# Designing a minibinder against a DUF336 protein from Boletales

The target was a DUF336-domain-containing protein from Boletales, possibly a single domain of it, and the binder was an 81-residue miniprotein.

Target sequence: MSQPPSVAEVEAQEDSCVLPSFDADVAWELGTTIRSIIQKEHGKPAVIYIALAGSQQMLFWCATAPGTKPDNMNWVRRKEAVVLRWGVSTWRMRAQLAERGVTLKERFEMNDASMYAAHGGGFPIRVKGIEGTVGVIVVSGMTQEDDHSVIVQGIQQYLSKLGQ

Starting design: GAAWFEPLAFNFTNLYSMERGSDDPELLSLLERYHAEYLEYRRRAAAGLSEAERERLEQEYNRWDNRFERELLAYFDRQPT

Nothing was measured at the bench: every structure and every effect on binding here is a computer prediction.

The starting design met the target with its first helix, third helix and C-terminal tail. On helix 1, Phe10 rested against target Asp112 and Met115, Asn11, Asn14 and Leu15 gathered around target Ser114, and Met18 lay on target Asn74 and Arg78. On helix 3, Asp65, Arg70 and Asp77 formed salt bridges with target Lys105, Glu106 and Arg94, respectively. The tail ended beside target Met142.

Each mutant was built on the baseline, meaning the best design so far, and compared with it.

## 1. T81D

The binder was modified through T81D, and its predicted affinity fell sharply. The terminal Thr81 had rested on target Trp75 and His119 and hydrogen-bonded with Lys79, Ser140, Met142 and Asp147. Aspartate gained a salt bridge to target Lys79 and new hydrogen bonds nearby, but lost His119 and Ser140 and put a negative charge near Asp147. That repulsion may have outweighed the gains. Thr81 was kept.

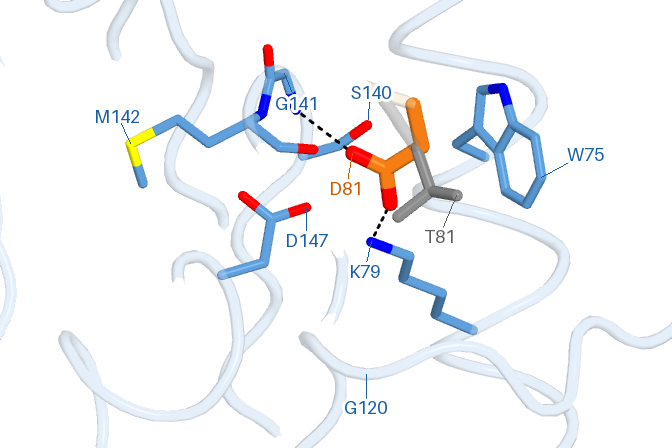
T81D near target Trp75, Lys79, Met142 and Asp147, with the old side chain gray, the new one orange and target residues blue. Only one of the repeated predictions is pictured each time, with dashes for its possible hydrogen bonds; the discussion ignores those that don't recur across predictions.

## 2. N11D and E69R

With N11D and E69R in place, predicted binding dropped steeply. Binder Asn11 had hydrogen-bonded to target Asn111 and Ser114, while binder Glu69 lay against target Thr103 and Lys105. The mutant could not be placed reliably, so its contacts were unknown. Aspartate lacks asparagine's side-chain hydrogen-bond donor, and arginine could repel target Lys105; either might have been responsible. Neither was retained.

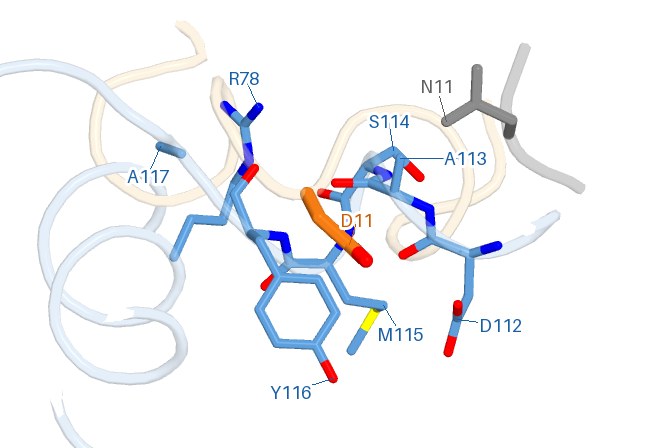
N11D laid onto the baseline pose, near target Asp112, Ala113 and Ser114.

## 3. E69I and R70N

Introducing E69I and R70N greatly decreased the expected affinity, and no dependable pose emerged. Binder Arg70 had touched target Thr103, hydrogen-bonded to the Gly101 backbone and paired with Glu106. A short, neutral asparagine could not supply that salt bridge, although the branched isoleucine replacing binder Glu69 might also have fitted poorly. The baseline stood.

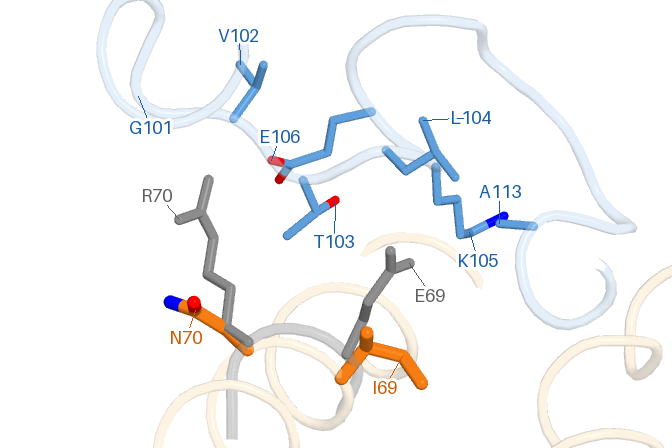
E69I and R70N laid onto the baseline pose, near target Gly101, Thr103, Lys105 and Glu106.

## 4. L8E

The mutation L8E modified helix 1, and the computed affinity fell far below the baseline. Binder Leu8 had only grazed target Asn111, and glutamate merely grazed Asn111 and Lys105. Elsewhere, binder Asn11 lost its backbone hydrogen bond to target Ser114, and binder Leu73 lost contact with target Arg94. This suggested a shift in how the binder sat, which the local contacts did not explain. Leu8 stayed.

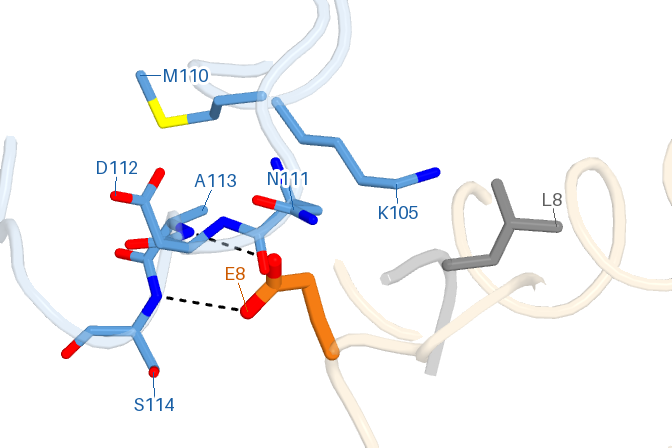
L8E near target Lys105 and Asn111, with the old binder laid onto the new pose.

## 5. E69D and P80Q

With E69D and P80Q in place, modelled binding was much weaker, and the binder's position was uncertain. Aspartate shortened the side chain that had reached target Thr103 and Lys105. Glutamine replaced the proline resting on target Met142, perhaps loosening the tail. The two effects could not be separated, and both mutations were dropped.

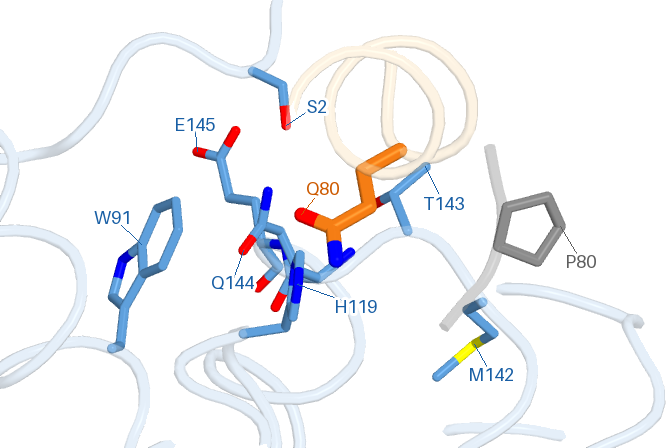
P80Q laid onto the baseline pose, near target His119, Met142 and Gln144.

## 6. M18F and L73V

Introducing M18F and L73V left the predicted affinity about unchanged. Binder Phe18 lay on target Asn74 and Arg78, as methionine had. The smaller Val73 only brushed target Arg94, where leucine had packed, and skimmed Thr103 and His119. Binder Asn66 gained a hydrogen bond to target Lys105. Both mutations seemed tolerable, unless their effects cancelled, but neither was adopted.

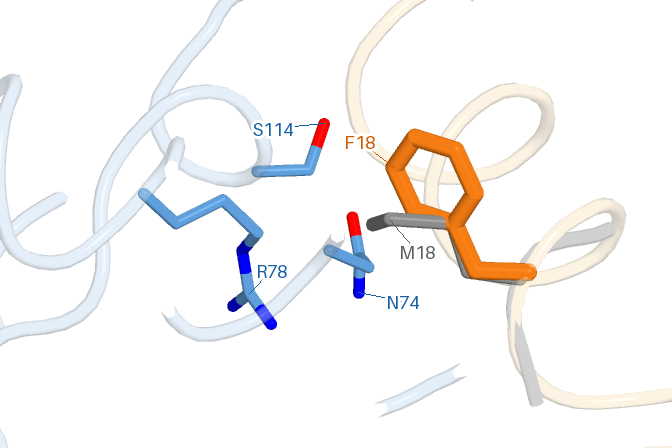
M18F beside target Asn74, Arg78 and Ser114.

## 7. D23L and E69D

The binder was altered through D23L and E69D, and its expected affinity fell heavily, with no trustworthy pose. Leucine could not replace the salt bridge between Asp23, in a binder loop, and target Lys69. E69D had now appeared in two poor mutants, which cast suspicion on it, but it was never tested alone. The baseline was unchanged.

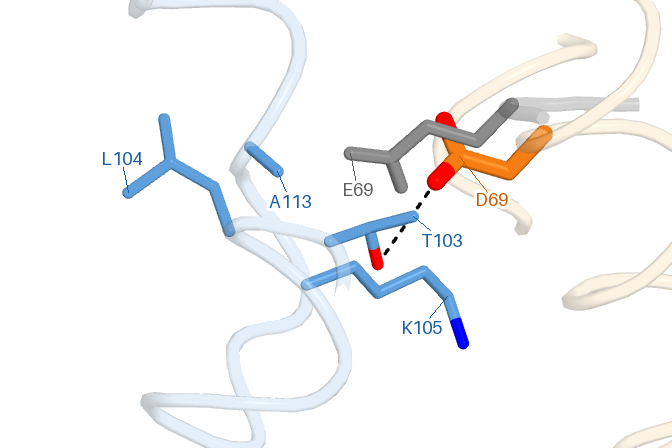
E69D near target Thr103, Leu104 and Lys105.

## 8. F76Y

With F76Y in place, predicted binding stayed roughly level. The ring on helix 3 still lay against target Trp75 and now also reached His119. Binder Asn66 gained a hydrogen bond to target Lys105, and binder Leu73 moved from target Arg94 to Thr103. However, binder Thr81 lost its side-chain hydrogen bonds to target Lys79 and Asp147. Gains and losses apparently balanced, and Phe76 was kept.

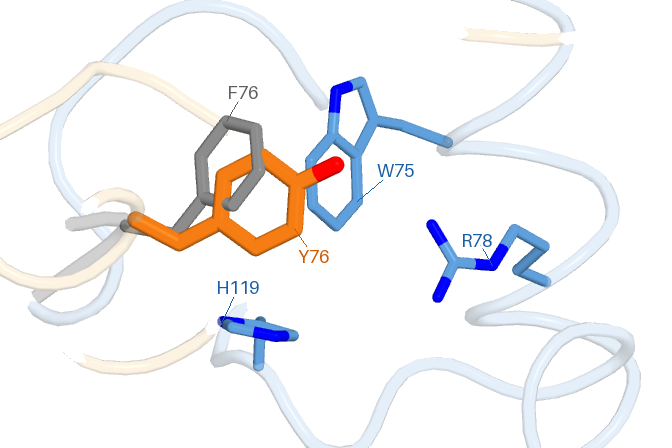
F76Y beside target Trp75, Arg78 and His119.

## 9. N11S

Introducing N11S decreased the computed affinity. Serine preserved the hydrogen bonds that asparagine had made with target Asn111 and Ser114, and binder Asn66 even gained one to target Thr103. The contacts therefore did not explain the loss, though the smaller side chain may have filled the site less well. Asn11 remained.

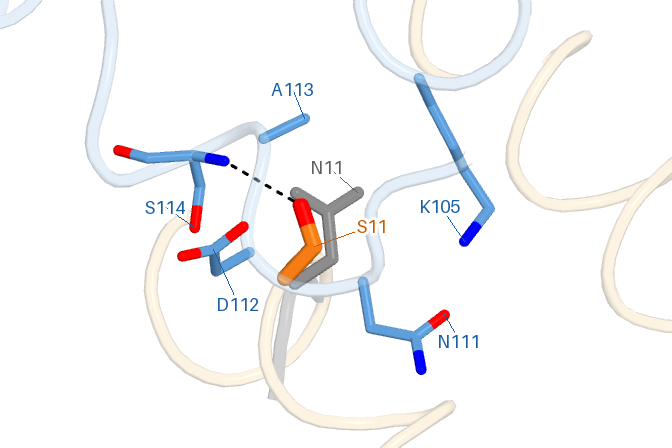
N11S beside target Asn111, Asp112 and Ser114.

## 10. D77Y and T81I

The binder's C-terminal region was modified through D77Y and T81I, and predicted affinity fell sharply. No reliable pose was found. Tyrosine removed the charge with which binder Asp77, also hydrogen-bonded to target Gln144, had paired with target Arg94. Isoleucine removed the hydroxyl that had linked binder Thr81 to target Lys79 and Asp147. Either loss could have mattered, and both mutations were discarded.

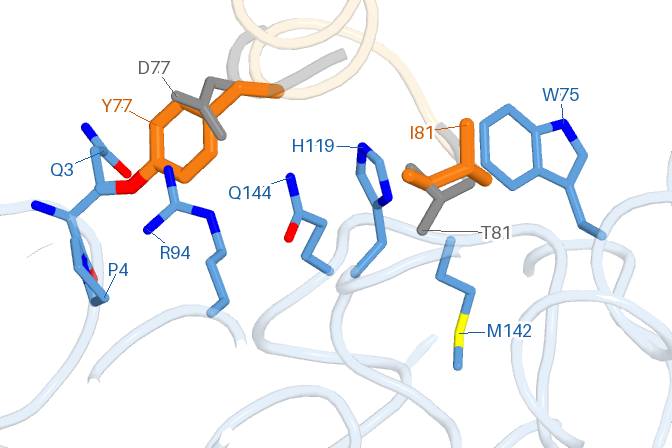
D77Y and T81I near target Trp75, Arg94, Met142 and Gln144.

## 11. L73D

With L73D in place, predicted binding rose. Leu73, on helix 3, had simply packed against target Arg94, whereas aspartate formed a salt bridge with it. Because this was the only mutation, the gain could be assigned to it, probably because a carboxylate complemented arginine better than a hydrocarbon did. This mutant became the baseline.

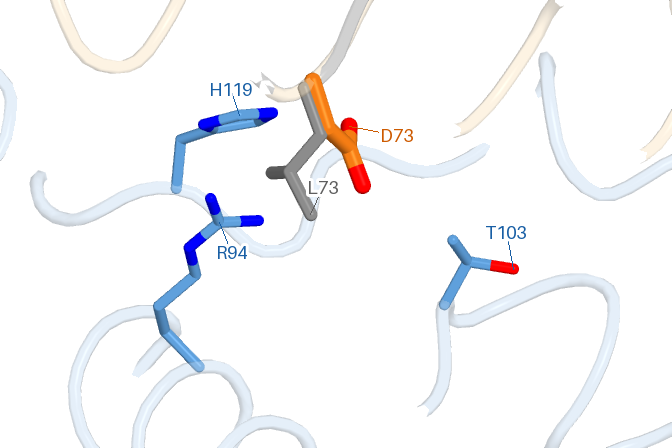
L73D beside target Arg94, Thr103 and His119.

## 12. P7A

Introducing P7A into the new baseline left the expected affinity essentially unchanged. Proline and alanine, early in helix 1, each made only glancing contact with target Asn111, so this position seemed to contribute little. Pro7 was kept.

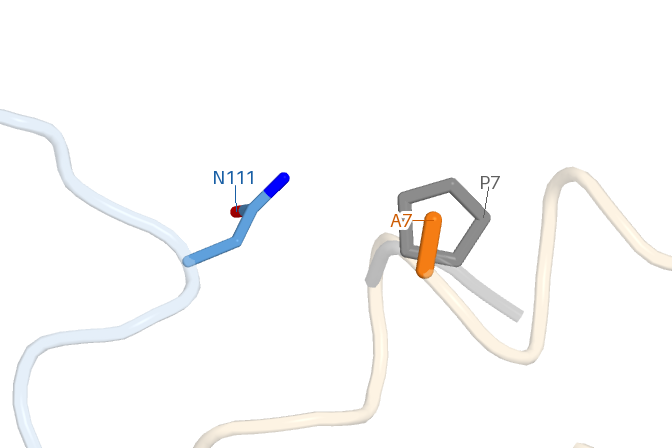
P7A near target Asn111.

## 13. L15Q and E69M

The binder was modified through L15Q and E69M, and its modelled affinity rose. Each new residue kept its predecessor's partners: Gln15 lay on target Ser114, and Met69 on target Thr103 and Lys105. Binder Asn11 gained packing against target Asn111 and a hydrogen bond to the Ala113 backbone, while binder Met18 reached target Ser114. Helix 1 may thus have settled more closely, though neither mutation could be credited alone. Both joined L73D in the baseline.

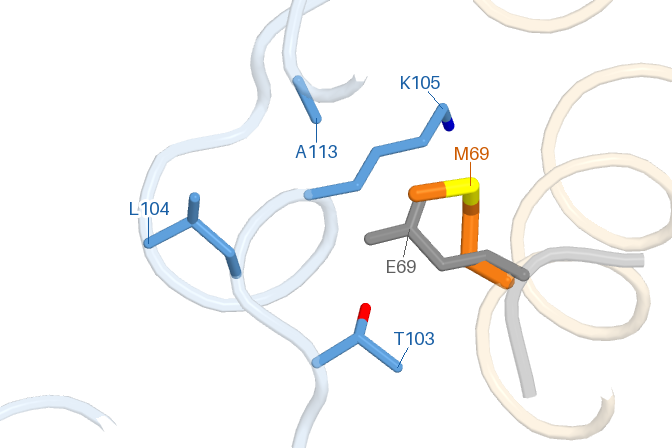
E69M beside target Thr103, Leu104 and Lys105.

## 14. Q15T and D73K

With Q15T and D73K in place, computed binding fell steeply, leaving no credible pose. Lysine reversed the charge that had paired with target Arg94, a likely source of repulsion given the earlier result with L73D. The shorter, branched threonine might also have disturbed the contact with target Ser114. Neither was carried forward.

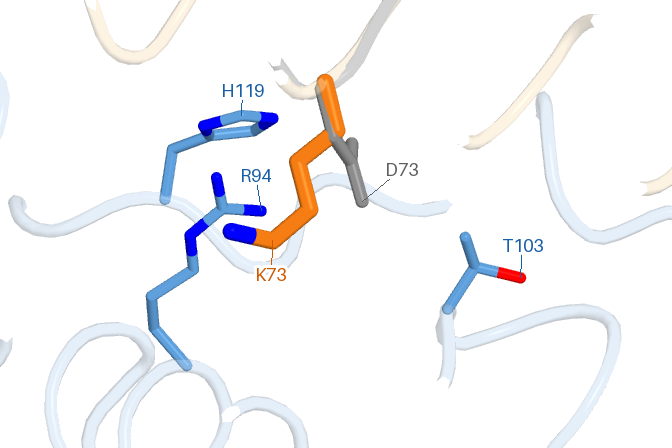
D73K laid onto the baseline pose, near target Arg94, Thr103 and His119.

## 15. N11W and Q15R

Introducing N11W and Q15R greatly reduced the predicted affinity, and the complex could not be modelled with confidence. Binder Asn11 had nestled against target Lys105, Asn111, Ala113 and Ser114, where tryptophan was plausibly too bulky. Arginine added length and charge where binder Gln15 had touched target Ser114. Their separate contributions were unknown, and the baseline stood.

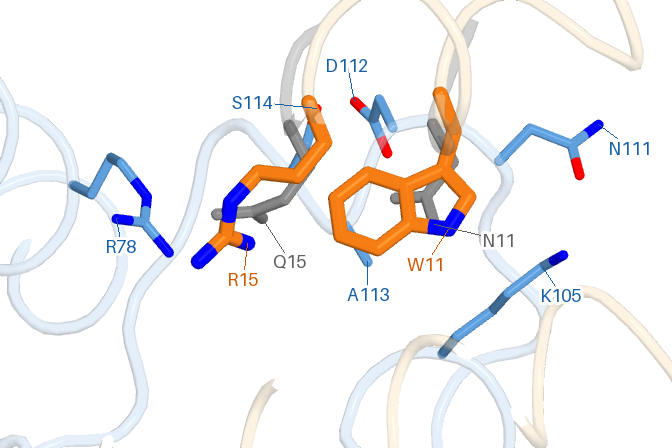
N11W and Q15R near target Arg78, Asn111 and Ser114.

## 16. P80R

The binder's tail was modified through P80R, and its expected affinity dropped sharply, with no well-defined pose. Proline had packed against target Met142, and its rigid ring may have positioned binder Thr81 for hydrogen bonding. A flexible, charged arginine would offer no such restraint, and neither would the glutamine tried earlier. Pro80 was retained.

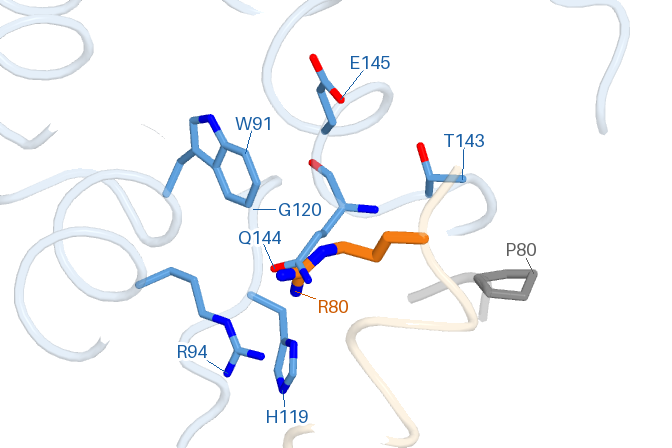
P80R laid onto the baseline pose, near target Arg94, His119 and Gln144.

## The best design and what the target wants

The best design was mutant 13, carrying L15Q, E69M and L73D. It was predicted to bind far better than the starting design, with a confidently modelled interface.

Final sequence: GAAWFEPLAFNFTNQYSMERGSDDPELLSLLERYHAEYLEYRRRAAAGLSEAERERLEQEYNRWDNRFMRELDAYFDRQPT

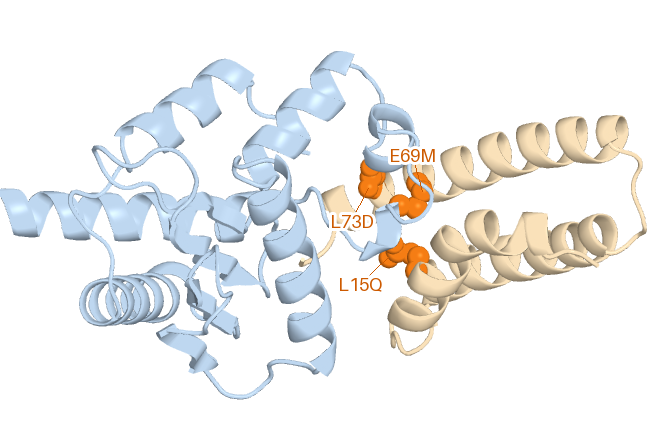
The final complex, with the target pale blue, the binder pale orange and the side chains that differ from the start as orange spheres.

On binder helix 1, the predictions favored a small amide, Asn11, against target residues 111 to 114, with Asn14 and Gln15 around target Ser114. Serine at binder position 11 was poorer, and aspartate and tryptophan appeared only in much poorer double mutants. Position 7 accepted alanine, whereas position 8 disfavored glutamate despite its slight contact.

On helix 3, they favored acidic residues at 73 and 77 facing target Arg94, with the clearest evidence for Asp73. The best design also kept Arg70 opposite target Glu106, a long, unbranched Met69 across target Thr103 and Lys105, and an aromatic ring at 76 against target Trp75. Its loop residue Asp23 still paired with target Lys69.

In the tail, the predictions favored rigid Pro80 against target Met142, followed by a neutral, hydroxyl-bearing Thr81. They argued against arginine at binder position 80, negative side-chain charge at 81 beside target Asp147 and, less directly, positive charge facing target Arg94.